Minibinder variants against Neck protein

The target was Neck protein: MPATYVTEAELRDALGIGQLYSSASVEDCCQAAENIVKAKLNFNRTPILAHSNEASTGTIYFQYPHPFYVGQVINIEGAGSKFNGNKTITESAEYSVTFAITGNNNTPAPRHDVIPYGYAYGDTYTDYATLDEVREASLMIAVDIWAARQSSNAGGISPDFQPSPYRMGNTLMARVRGLLADHLAPGGQVG

The starting minibinder was: SELRRRLERLERRLLRRRREVARQMRRVRRRPGDPGAPEELTILRVLMRFIEEDLAQVRAALAAQ

Predicted structure:
């Protein structure tokens, strides 16, 4: 899936590089910037610890009390084809929710751990790819990562190239956090 | 030729840079509890791809000599 917080076309336009560099290289920058921004954002997502089903009724289990309620439509990711997708909650317990499972995959299965954890989201979640502040933060980071390339920005590899460790500067970090302030995850300052 | 010698020097610089980035990645991996480590590793992987692409271009140019 191509990055959506900052696209290859948008990054090329901001850098003024036209079509000079490979799509893979430009896309890698977009993906890295998006991943860094996503790590700071609050997705209102709840980790899924395990799943089970009995006939056409599925259950997902959480490590801690969840915020979901009966009648809510939630989206499930990373829990296997039987459980993934939009589900309407039919029963709620402190550490689990149940919903209908349809199709050919309703053979009963006992509790099975989900590794790595899946995630459940409420039926309304922020589409961060549409928010100007998220997109601007992503573009700023992508431009900064690309600048570390240096050897190729002027259409050629510089014979004077001197490698240095990349580290996002304090000013850039402060601007990114300012742009994302209303959307930061708990503990977003550290990760 | 002069072009070949310049390309060979550039290849050695890129290989040195690749080793340096690889060392940086190893140092960061030894600190998995550091909250900045995942972000730093993400960036270092992009830098490694840049170096690999530049090396491929130089090696193609050397093969054409």
């Amino acid at each position: 899936m191509p990055a959506t917080y900052v696209t290859e076309a948008e990054l090329r336009d901001a850098l003024g590089i036209g079509q000079l560099y490979s799509s893979a290289s430009v896309e890698d920058c977009c993906q890295a910037a998006e991943n860094i921004v996503k790590a700071k954002l609050n997705f209102n997502r709840t980790p899924i610890l395990a799943h089970s089903n009995e006939a056409s009724t599925g259950t997902i289990y959480f490590q801690y009390p969840h915020p979901f309620y009966v009648g809510q439509v939630i989206n499930i990711e990373g829990a296997g084809s039987k459980f993934n997708g939009n589900k309407t909650i039919t029963e709620s317990a402190e550490y689990s929710v149940t919903f209908a499972i349809t199709g050919n995959n309703n053979t009963p299965a006992p509790r099975h751990d989900v590794i790595p954890y899946g995630y459940a989201y409420g039926d309304t979640y922020t589409d961060y790819a549409t928010l100007d502040e998220v997109r601007e933060a992503s573009l700023m980071i992508a431009v900064d990562i690309w600048a570390a390339r240096q050897s190729s920005n002027a259409g050629g590899i510089s014979p004077d190239f001197q490698p240095s460790p990349y580290r996002m500067g304090n000013t850039l970090m402060a601007r990114v956090r300012g742009l994302l302030a209303d959307h930061l995850a708990p503990g977003g300052q550290v990760g | 030729s002069e072009l070949r010698r310049r390309l060979e020097r550039l290849e050695r610089r890129l290989l040195r840079r690749r080793r340096e980035v690889a060392r940086q990645m190893r140092r960061v991996r030894r600190r998995p509890g550091d909250p900045g480590a995942p972000e730093e590793l993400t960036i270092l992987r992009v830098l490694m791809r840049f170096i690999e692409e530049d090396l491929a271009q130089v090696r193609a140019a050397l093969a054409a000599q």

All structures and binding outcomes here came from computation, not from experiment.

Round 1. The binder swaps Arg13Gln + Leu14Phe + Thr42Ile + Phe50His raised predicted affinity, and this variant became the current lead. Unlike the start, it had a well-defined modelled pose. On binder helix 2, Ile42 lay against target Ala32 and Ile36, while His50 hydrogen-bonded to target Ser25 and rested on Trp146 and Arg149. Binder Gln13 and Phe14, on helix 1, made no lasting contact, so the helix 2 pair seemed the likelier contributors.

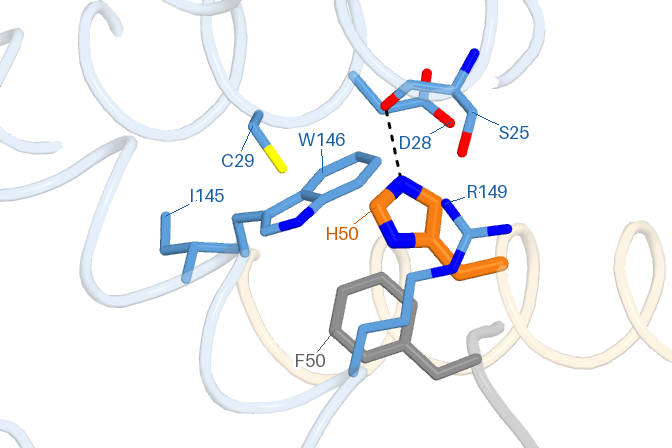
Phe50His near target Ser25, Trp146 and Arg149, with the old side chain gray, the new one orange and target residues blue. Throughout, dashed lines are the polar contacts of just the one model drawn; the text follows the consensus of the predictions, so the two can differ.

Round 2. Gln24Trp + Ile42Tyr ranked far lower than the current lead. Binder Gln24, on helix 1, had hydrogen-bonded to the backbone of target Ser164, and binder Ile42 had covered target Ala32 and Ile36. The variant could not be placed reliably, perhaps because one or both aromatic rings were too bulky.

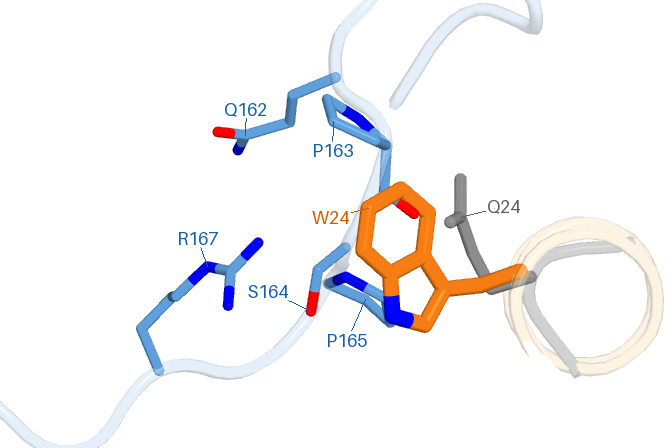
Gln24Trp, overlaid on the earlier pose, near target Ser164 and Pro165.

Round 3. With Arg17Val + Glu53Thr, predicted affinity fell sharply, and no dependable pose emerged. Binder Arg17, on helix 1, had no steady partner, but Glu53, on helix 2, had hydrogen-bonded to target Ser22 and Ser25 and formed a salt bridge with Arg149. Short, uncharged threonine probably could not sustain that network.

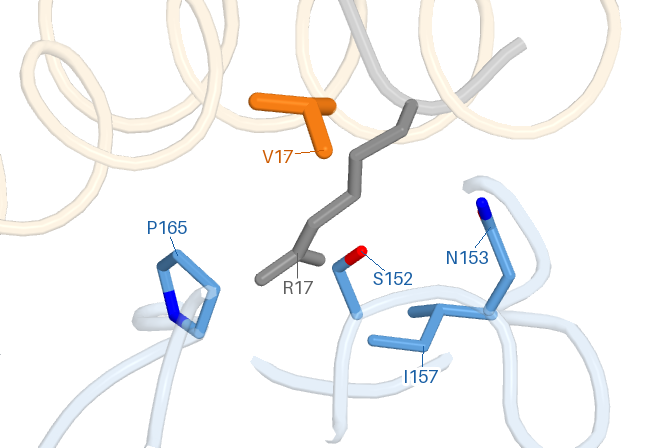
Arg17Val, overlaid on the earlier pose, near target Ser152 and Asn153.

Round 4. Ile43Ala + His50Trp ranked far lower, with no clear binding position. Binder Ile43, on helix 2, had sat against target Ile36, Ile145 and Tyr166, a hydrophobic patch that alanine would scarcely fill. Tryptophan also brought a larger ring to where binder His50 had bonded to target Ser25. Either swap could have contributed.

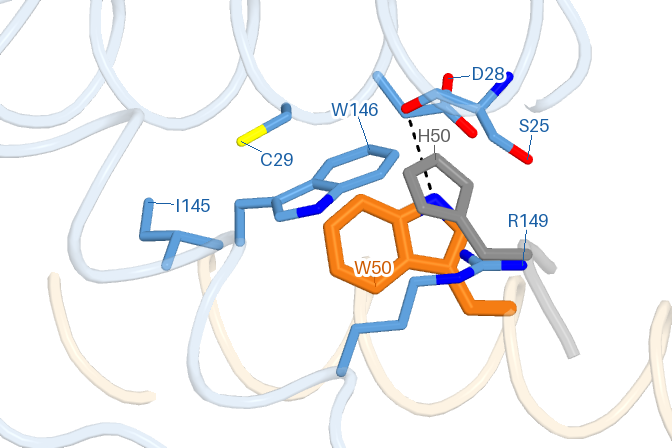
His50Trp beside target Ser25, Trp146 and Arg149.

Round 5. Gln13Asn + Glu20Phe left predicted affinity about level, and the current lead was kept. Neither of the replaced helix 1 residues had held a steady contact. Binder Asn13 grazed target Ser158, and binder Phe20 lay on target Pro163 and Pro165, but the added contact with this loop brought no net benefit.

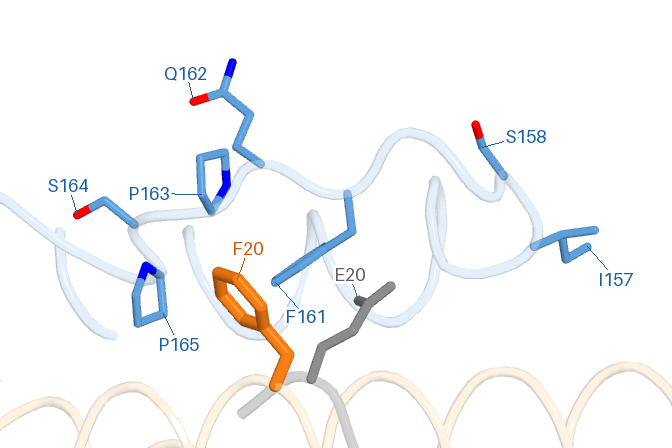
Glu20Phe beside target Pro163 and Pro165.

Round 6. Arg17Ser + Val46Tyr + His50Glu + Glu53Asn sent predicted affinity steeply down and left the pose uncertain. On helix 2, binder Val46 had touched target Asp28 and Ile145, while binder His50 and Glu53 had both engaged target Ser25 and Arg149. Crowding by tyrosine, a new negative charge near target Asp28 and loss of the salt bridge were all plausible causes.

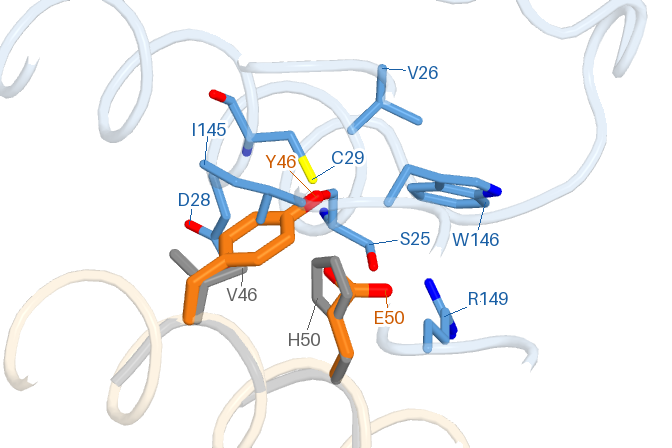
His50Glu + Val46Tyr, overlaid on the earlier pose, near target Ser25, Asp28 and Arg149.

Round 7. Arg45Pro + Ile51Val ranked far higher and became the current lead. Neither helix 2 position held a target contact before or after, so their own contacts did not explain the result. The pose shifted: binder Glu20 reached target Pro165, binder Gln24 hydrogen-bonded to the backbone of target Tyr166, and binder Glu40 formed a salt bridge with target Arg167, while binder Arg49 left target Asp28. Proline tends to bend helices and may have helped reseat this one.

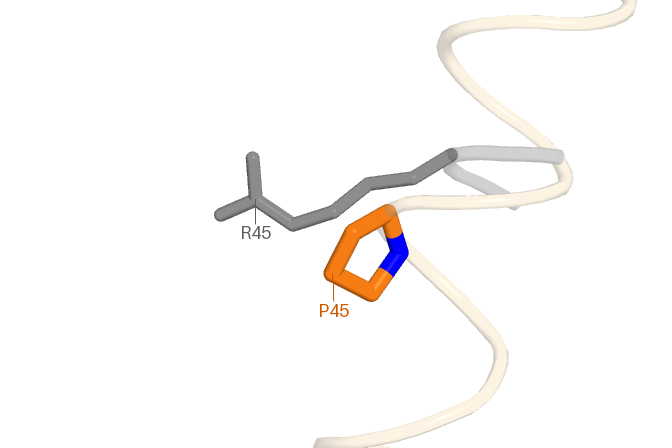
Arg45Pro, with no target residue close enough to be drawn.

Round 8. After Pro35Leu + Val46Asn, predicted affinity fell a long way, and the binder had no reliable placement. Pro35, in the binder's loop, had only brushed target Arg167, and binder Val46 had rested on target Asp28. Losing proline may have loosened the loop, or polar asparagine may have fitted less well than valine.

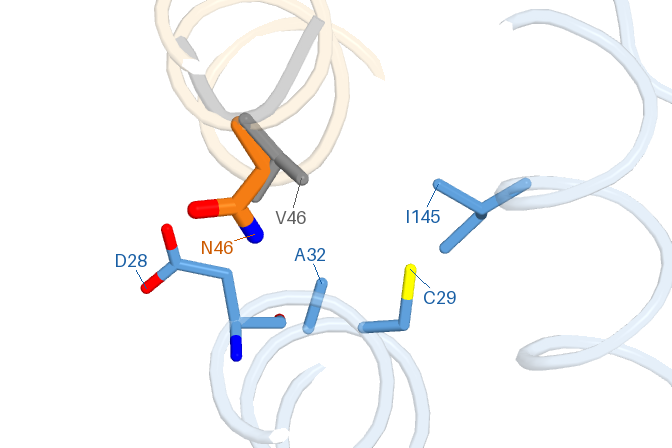
Val46Asn, overlaid on the earlier pose, near target Asp28 and Ile145.

Round 9. Pro35Asp + Glu39Tyr ranked much lower. On helix 2, binder Tyr39 kept glutamate's contacts with target Ile36 and Met168 but lost its salt bridge to target Lys40. Binder Asp35 gave up the faint touch on target Arg167. The missing charge pair was a likely cost, although the altered loop could also have mattered.

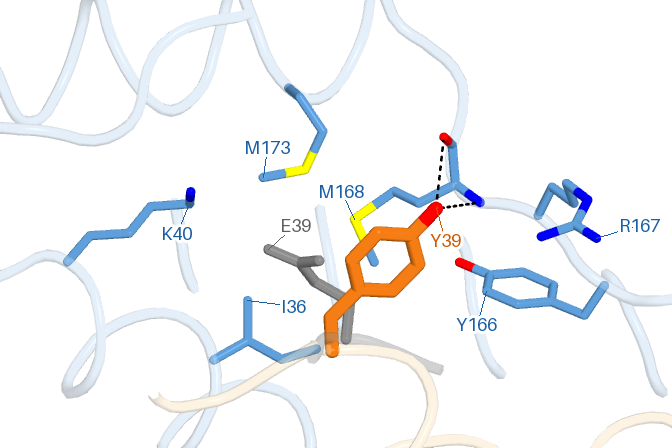
Glu39Tyr beside target Ile36, Lys40 and Met168.

Round 10. Phe14Leu + His50Trp lowered predicted affinity. Binder Phe14 lay against target Asn153 in the current lead, whereas leucine hardly reached it. Binder Trp50 kept histidine's contacts, including the bond to the backbone of target Ser25, and added target Cys29 and Ile145. Touching more of the target did not ensure a better fit.

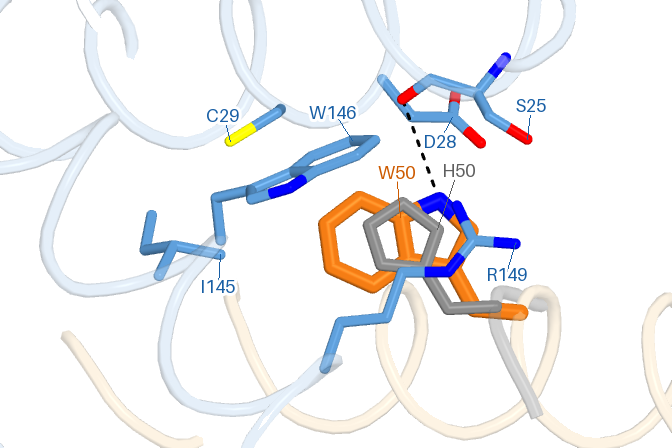
His50Trp beside target Ser25, Cys29 and Ile145.

Round 11. Arg17Gln + Ile42Thr ranked lower. In the current lead, binder Arg17 leaned on target Ser152 and hydrogen-bonded to the backbone of Ser164; the shorter glutamine merely skimmed target Pro163. Binder Thr42 still met target Ala32 and Ile36 but lost Asn35, and the salt bridge from binder Glu40 to target Arg167 disappeared. Both helices thus gave up contacts.

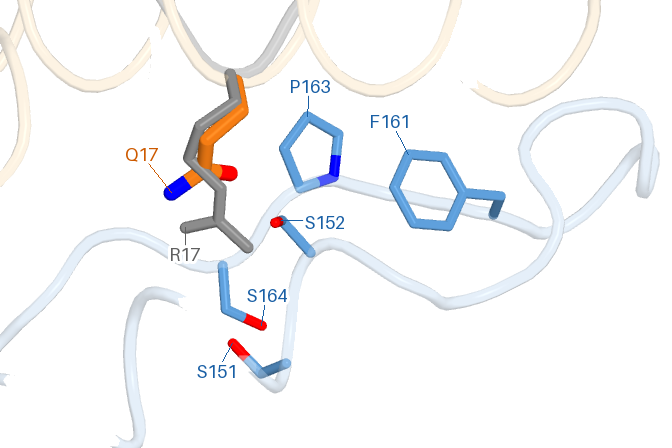
Arg17Gln beside target Ser152, Pro163 and Ser164.

Round 12. Leu10Ile + Arg16Lys + Gln24Ile + Glu53Asp brought a large fall in predicted affinity. Binder Asp53 still bonded to target Ser25 but lost Ser22 and Arg149, suggesting that reach mattered as well as charge. Binder Ile24 lacked the amide to bond with target Tyr166, and binder Lys16 lost target Pro163. New contacts from binder Ile10 and Arg6 to target Pro159 did not compensate.

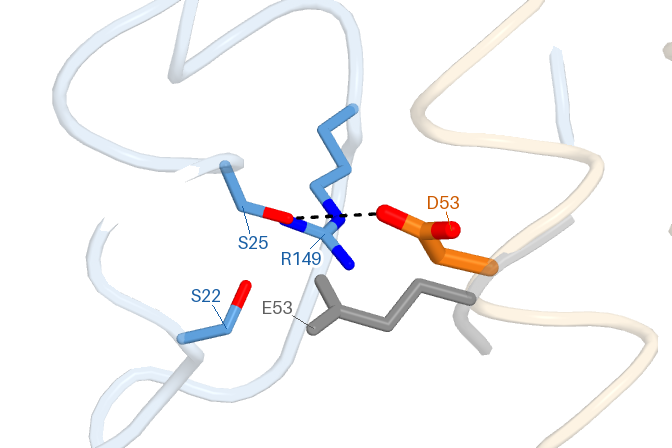
Glu53Asp beside target Ser22, Ser25 and Arg149.

Round 13. The Arg17Ala + Ile43Val variant ranked far lower. Binder Ala17 lost arginine's hold on target Ser152 and Ser164, while binder Val43 kept target Ile145 and Tyr166 but no longer reached Ile36 or Met168. The pose moved, breaking the links from binder Gln24 and Glu40 to target Tyr166 and Arg167. A looser grip on that target loop probably explained the fall.

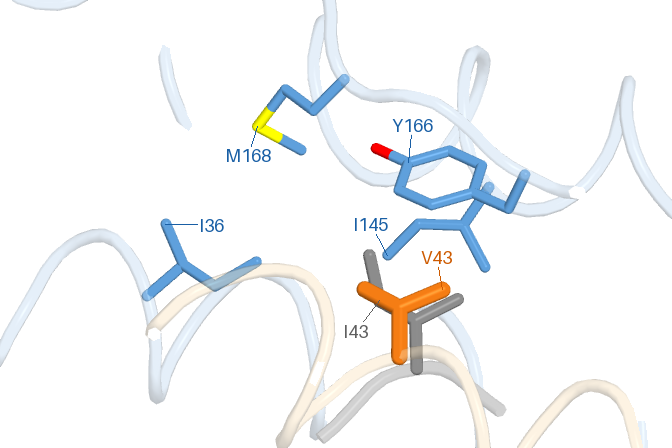
Ile43Val beside target Ile36, Ile145, Tyr166 and Met168.

Round 14. With Leu47Met + His50Trp, predicted affinity fell steeply. On helix 2, binder Leu47 had rested on target Ala148 and Tyr166; methionine traded Ala148 for Pro165. Binder Trp50 again added target Cys29 and Ile145, while binder Gln24 lost its bond to target Tyr166. Tryptophan had now ranked lower with different partner swaps, which suggested a poor fit without isolating it.

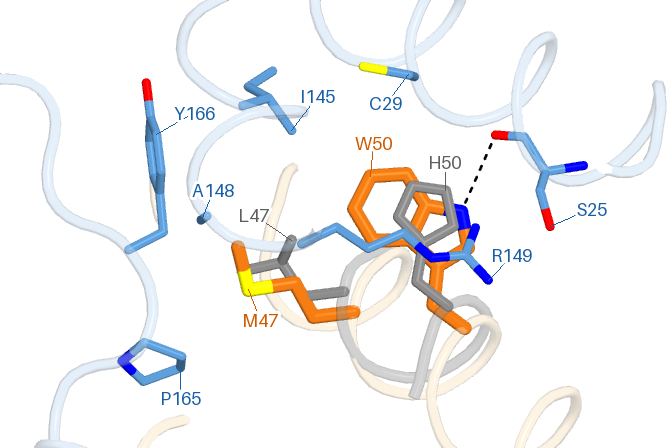
His50Trp + Leu47Met beside target Ser25, Ala148, Arg149 and Tyr166.

Round 15. Glu40Gly + His50Phe ranked lower. Binder Phe50 made broad contact but, having no ring nitrogen, lost the hydrogen bond to target Ser25. Binder Gly40 exchanged the salt bridge to target Arg167 for a backbone-to-backbone bond with target Tyr166. In a shifted pose, binder Arg49 gained target Ala24 and Asp28, but binder Glu20, Gln24 and Glu39 each lost a contact with the target loop.

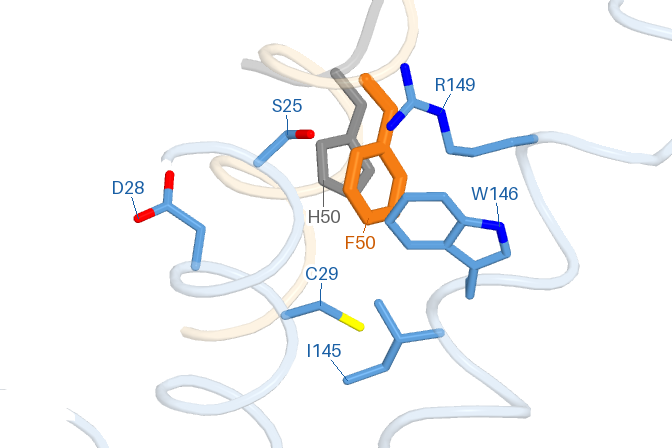
His50Phe beside target Ser25, Trp146 and Arg149.

Round 16. Gln13Tyr + Arg16Leu + Arg17Leu + Val46Lys cut predicted affinity greatly and gave no trustworthy pose. The replaced helix 1 residues had lined the target loop at Ile157, Phe161, Pro163 and Ser164. Leucine's side chain could not hydrogen-bond as arginine's could, and binder Lys46 may have been too long for valine's place, despite the opposite charge on target Asp28.

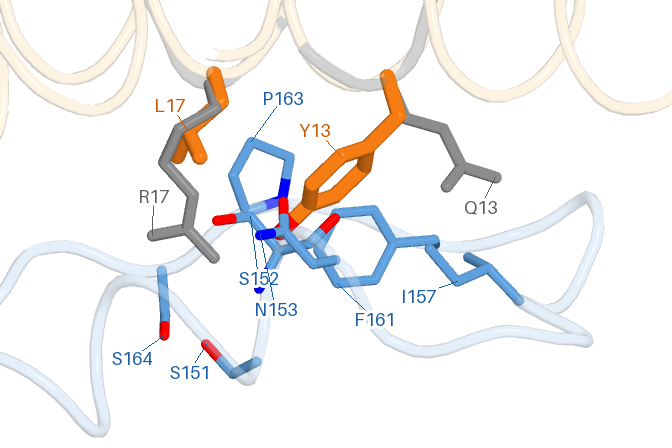
Gln13Tyr + Arg17Leu, overlaid on the earlier pose, near target Ser152, Phe161 and Ser164.

Round 17. Leu3Glu + Ile43Val ranked higher and took over as the current lead. Binder position 3, on helix 1, had no steady contact either way, and binder Val43 kept target Ile145 and Tyr166 while losing Ile36 and Met168. These contacts did not account for the gain. Valine was evidently tolerated, which pointed to Arg17Ala as the likelier liability in round 13.

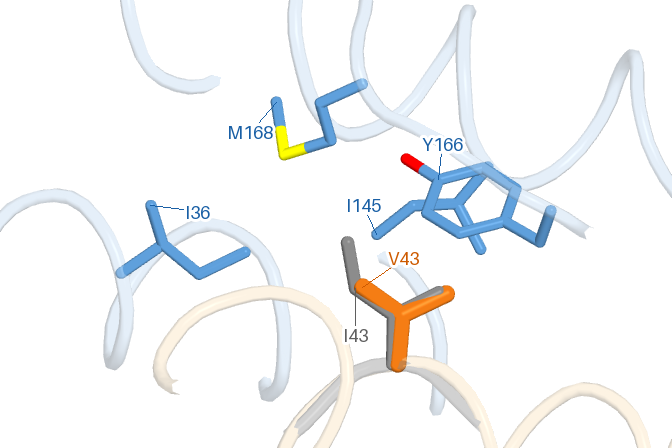
Ile43Val near target Ile36, Ile145, Tyr166 and Met168.

Round 18. Phe14Leu + Glu40Leu ranked about the same and was not carried forward. Binder Leu14 lost the contact with target Asn153. Binder Glu40 by now only grazed target Tyr166 and Arg167, and leucine in its place settled against Tyr166. The swaps may have offset each other, or each may have mattered little.

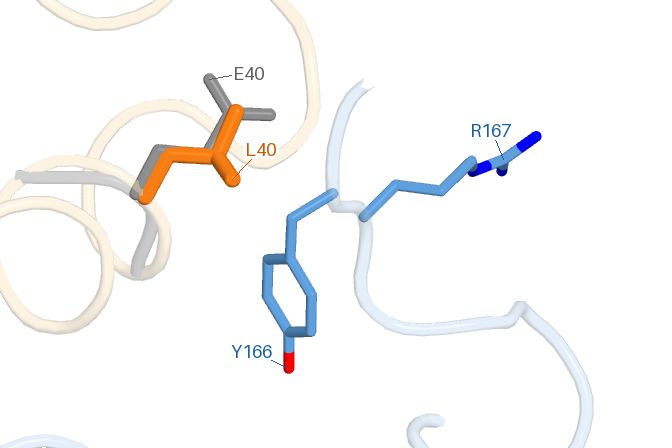
Glu40Leu beside target Tyr166 and Arg167.

The best design overall came from round 17 and ranked far higher than the start. It carried Leu3Glu + Arg13Gln + Leu14Phe + Thr42Ile + Ile43Val + Arg45Pro + Phe50His + Ile51Val.

Its sequence was: SEERRRLERLERQFLRRRREVARQMRRVRRRPGDPGAPEELIVLPVLMRHVEEDLAQVRAALAAQ

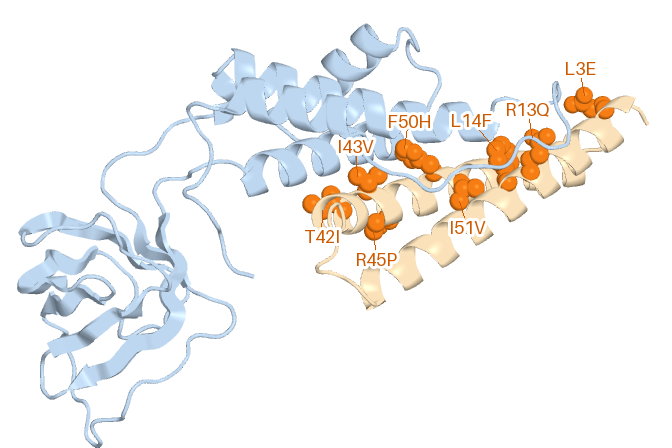
The final complex, with the target pale blue, the binder pale orange and side chains that differ from the start as orange spheres.

Against this target, the predictions favored a binder helix 2 with a hydrophobic middle and polar ends. Compact aliphatic side chains suited the middle: binder Ile42 on target Ala32 and Ile36, Val43 on target Ile145 and Tyr166, Val46 on target Asp28, and Leu47 on target Ala148 and Tyr166. At one end, binder Glu39 paired with target Lys40. At the other, binder His50 and Glu53 hydrogen-bonded to target Ser25, binder Glu53 and Asp54 paired with target Arg149, and binder Arg49 paired with target Asp28.

On helix 1, the predictions favored long hydrogen-bonding side chains, Arg17 and Gln24, which reached the target's loop backbone at Ser164 and Tyr166, with binder Arg16 lying on target Pro163. They also favored binder Pro45 together with Val51, apparently for an indirect effect on the pose.

Variants ranked lower when they had shorter side chains at binder positions 17 or 53, hydrophobic ones at 24, tyrosine at 39, tyrosine or threonine at 42, bulky or polar residues at 46, or tryptophan, phenylalanine or glutamate at 50. Because every round combined swaps, these single-position preferences remained inferences.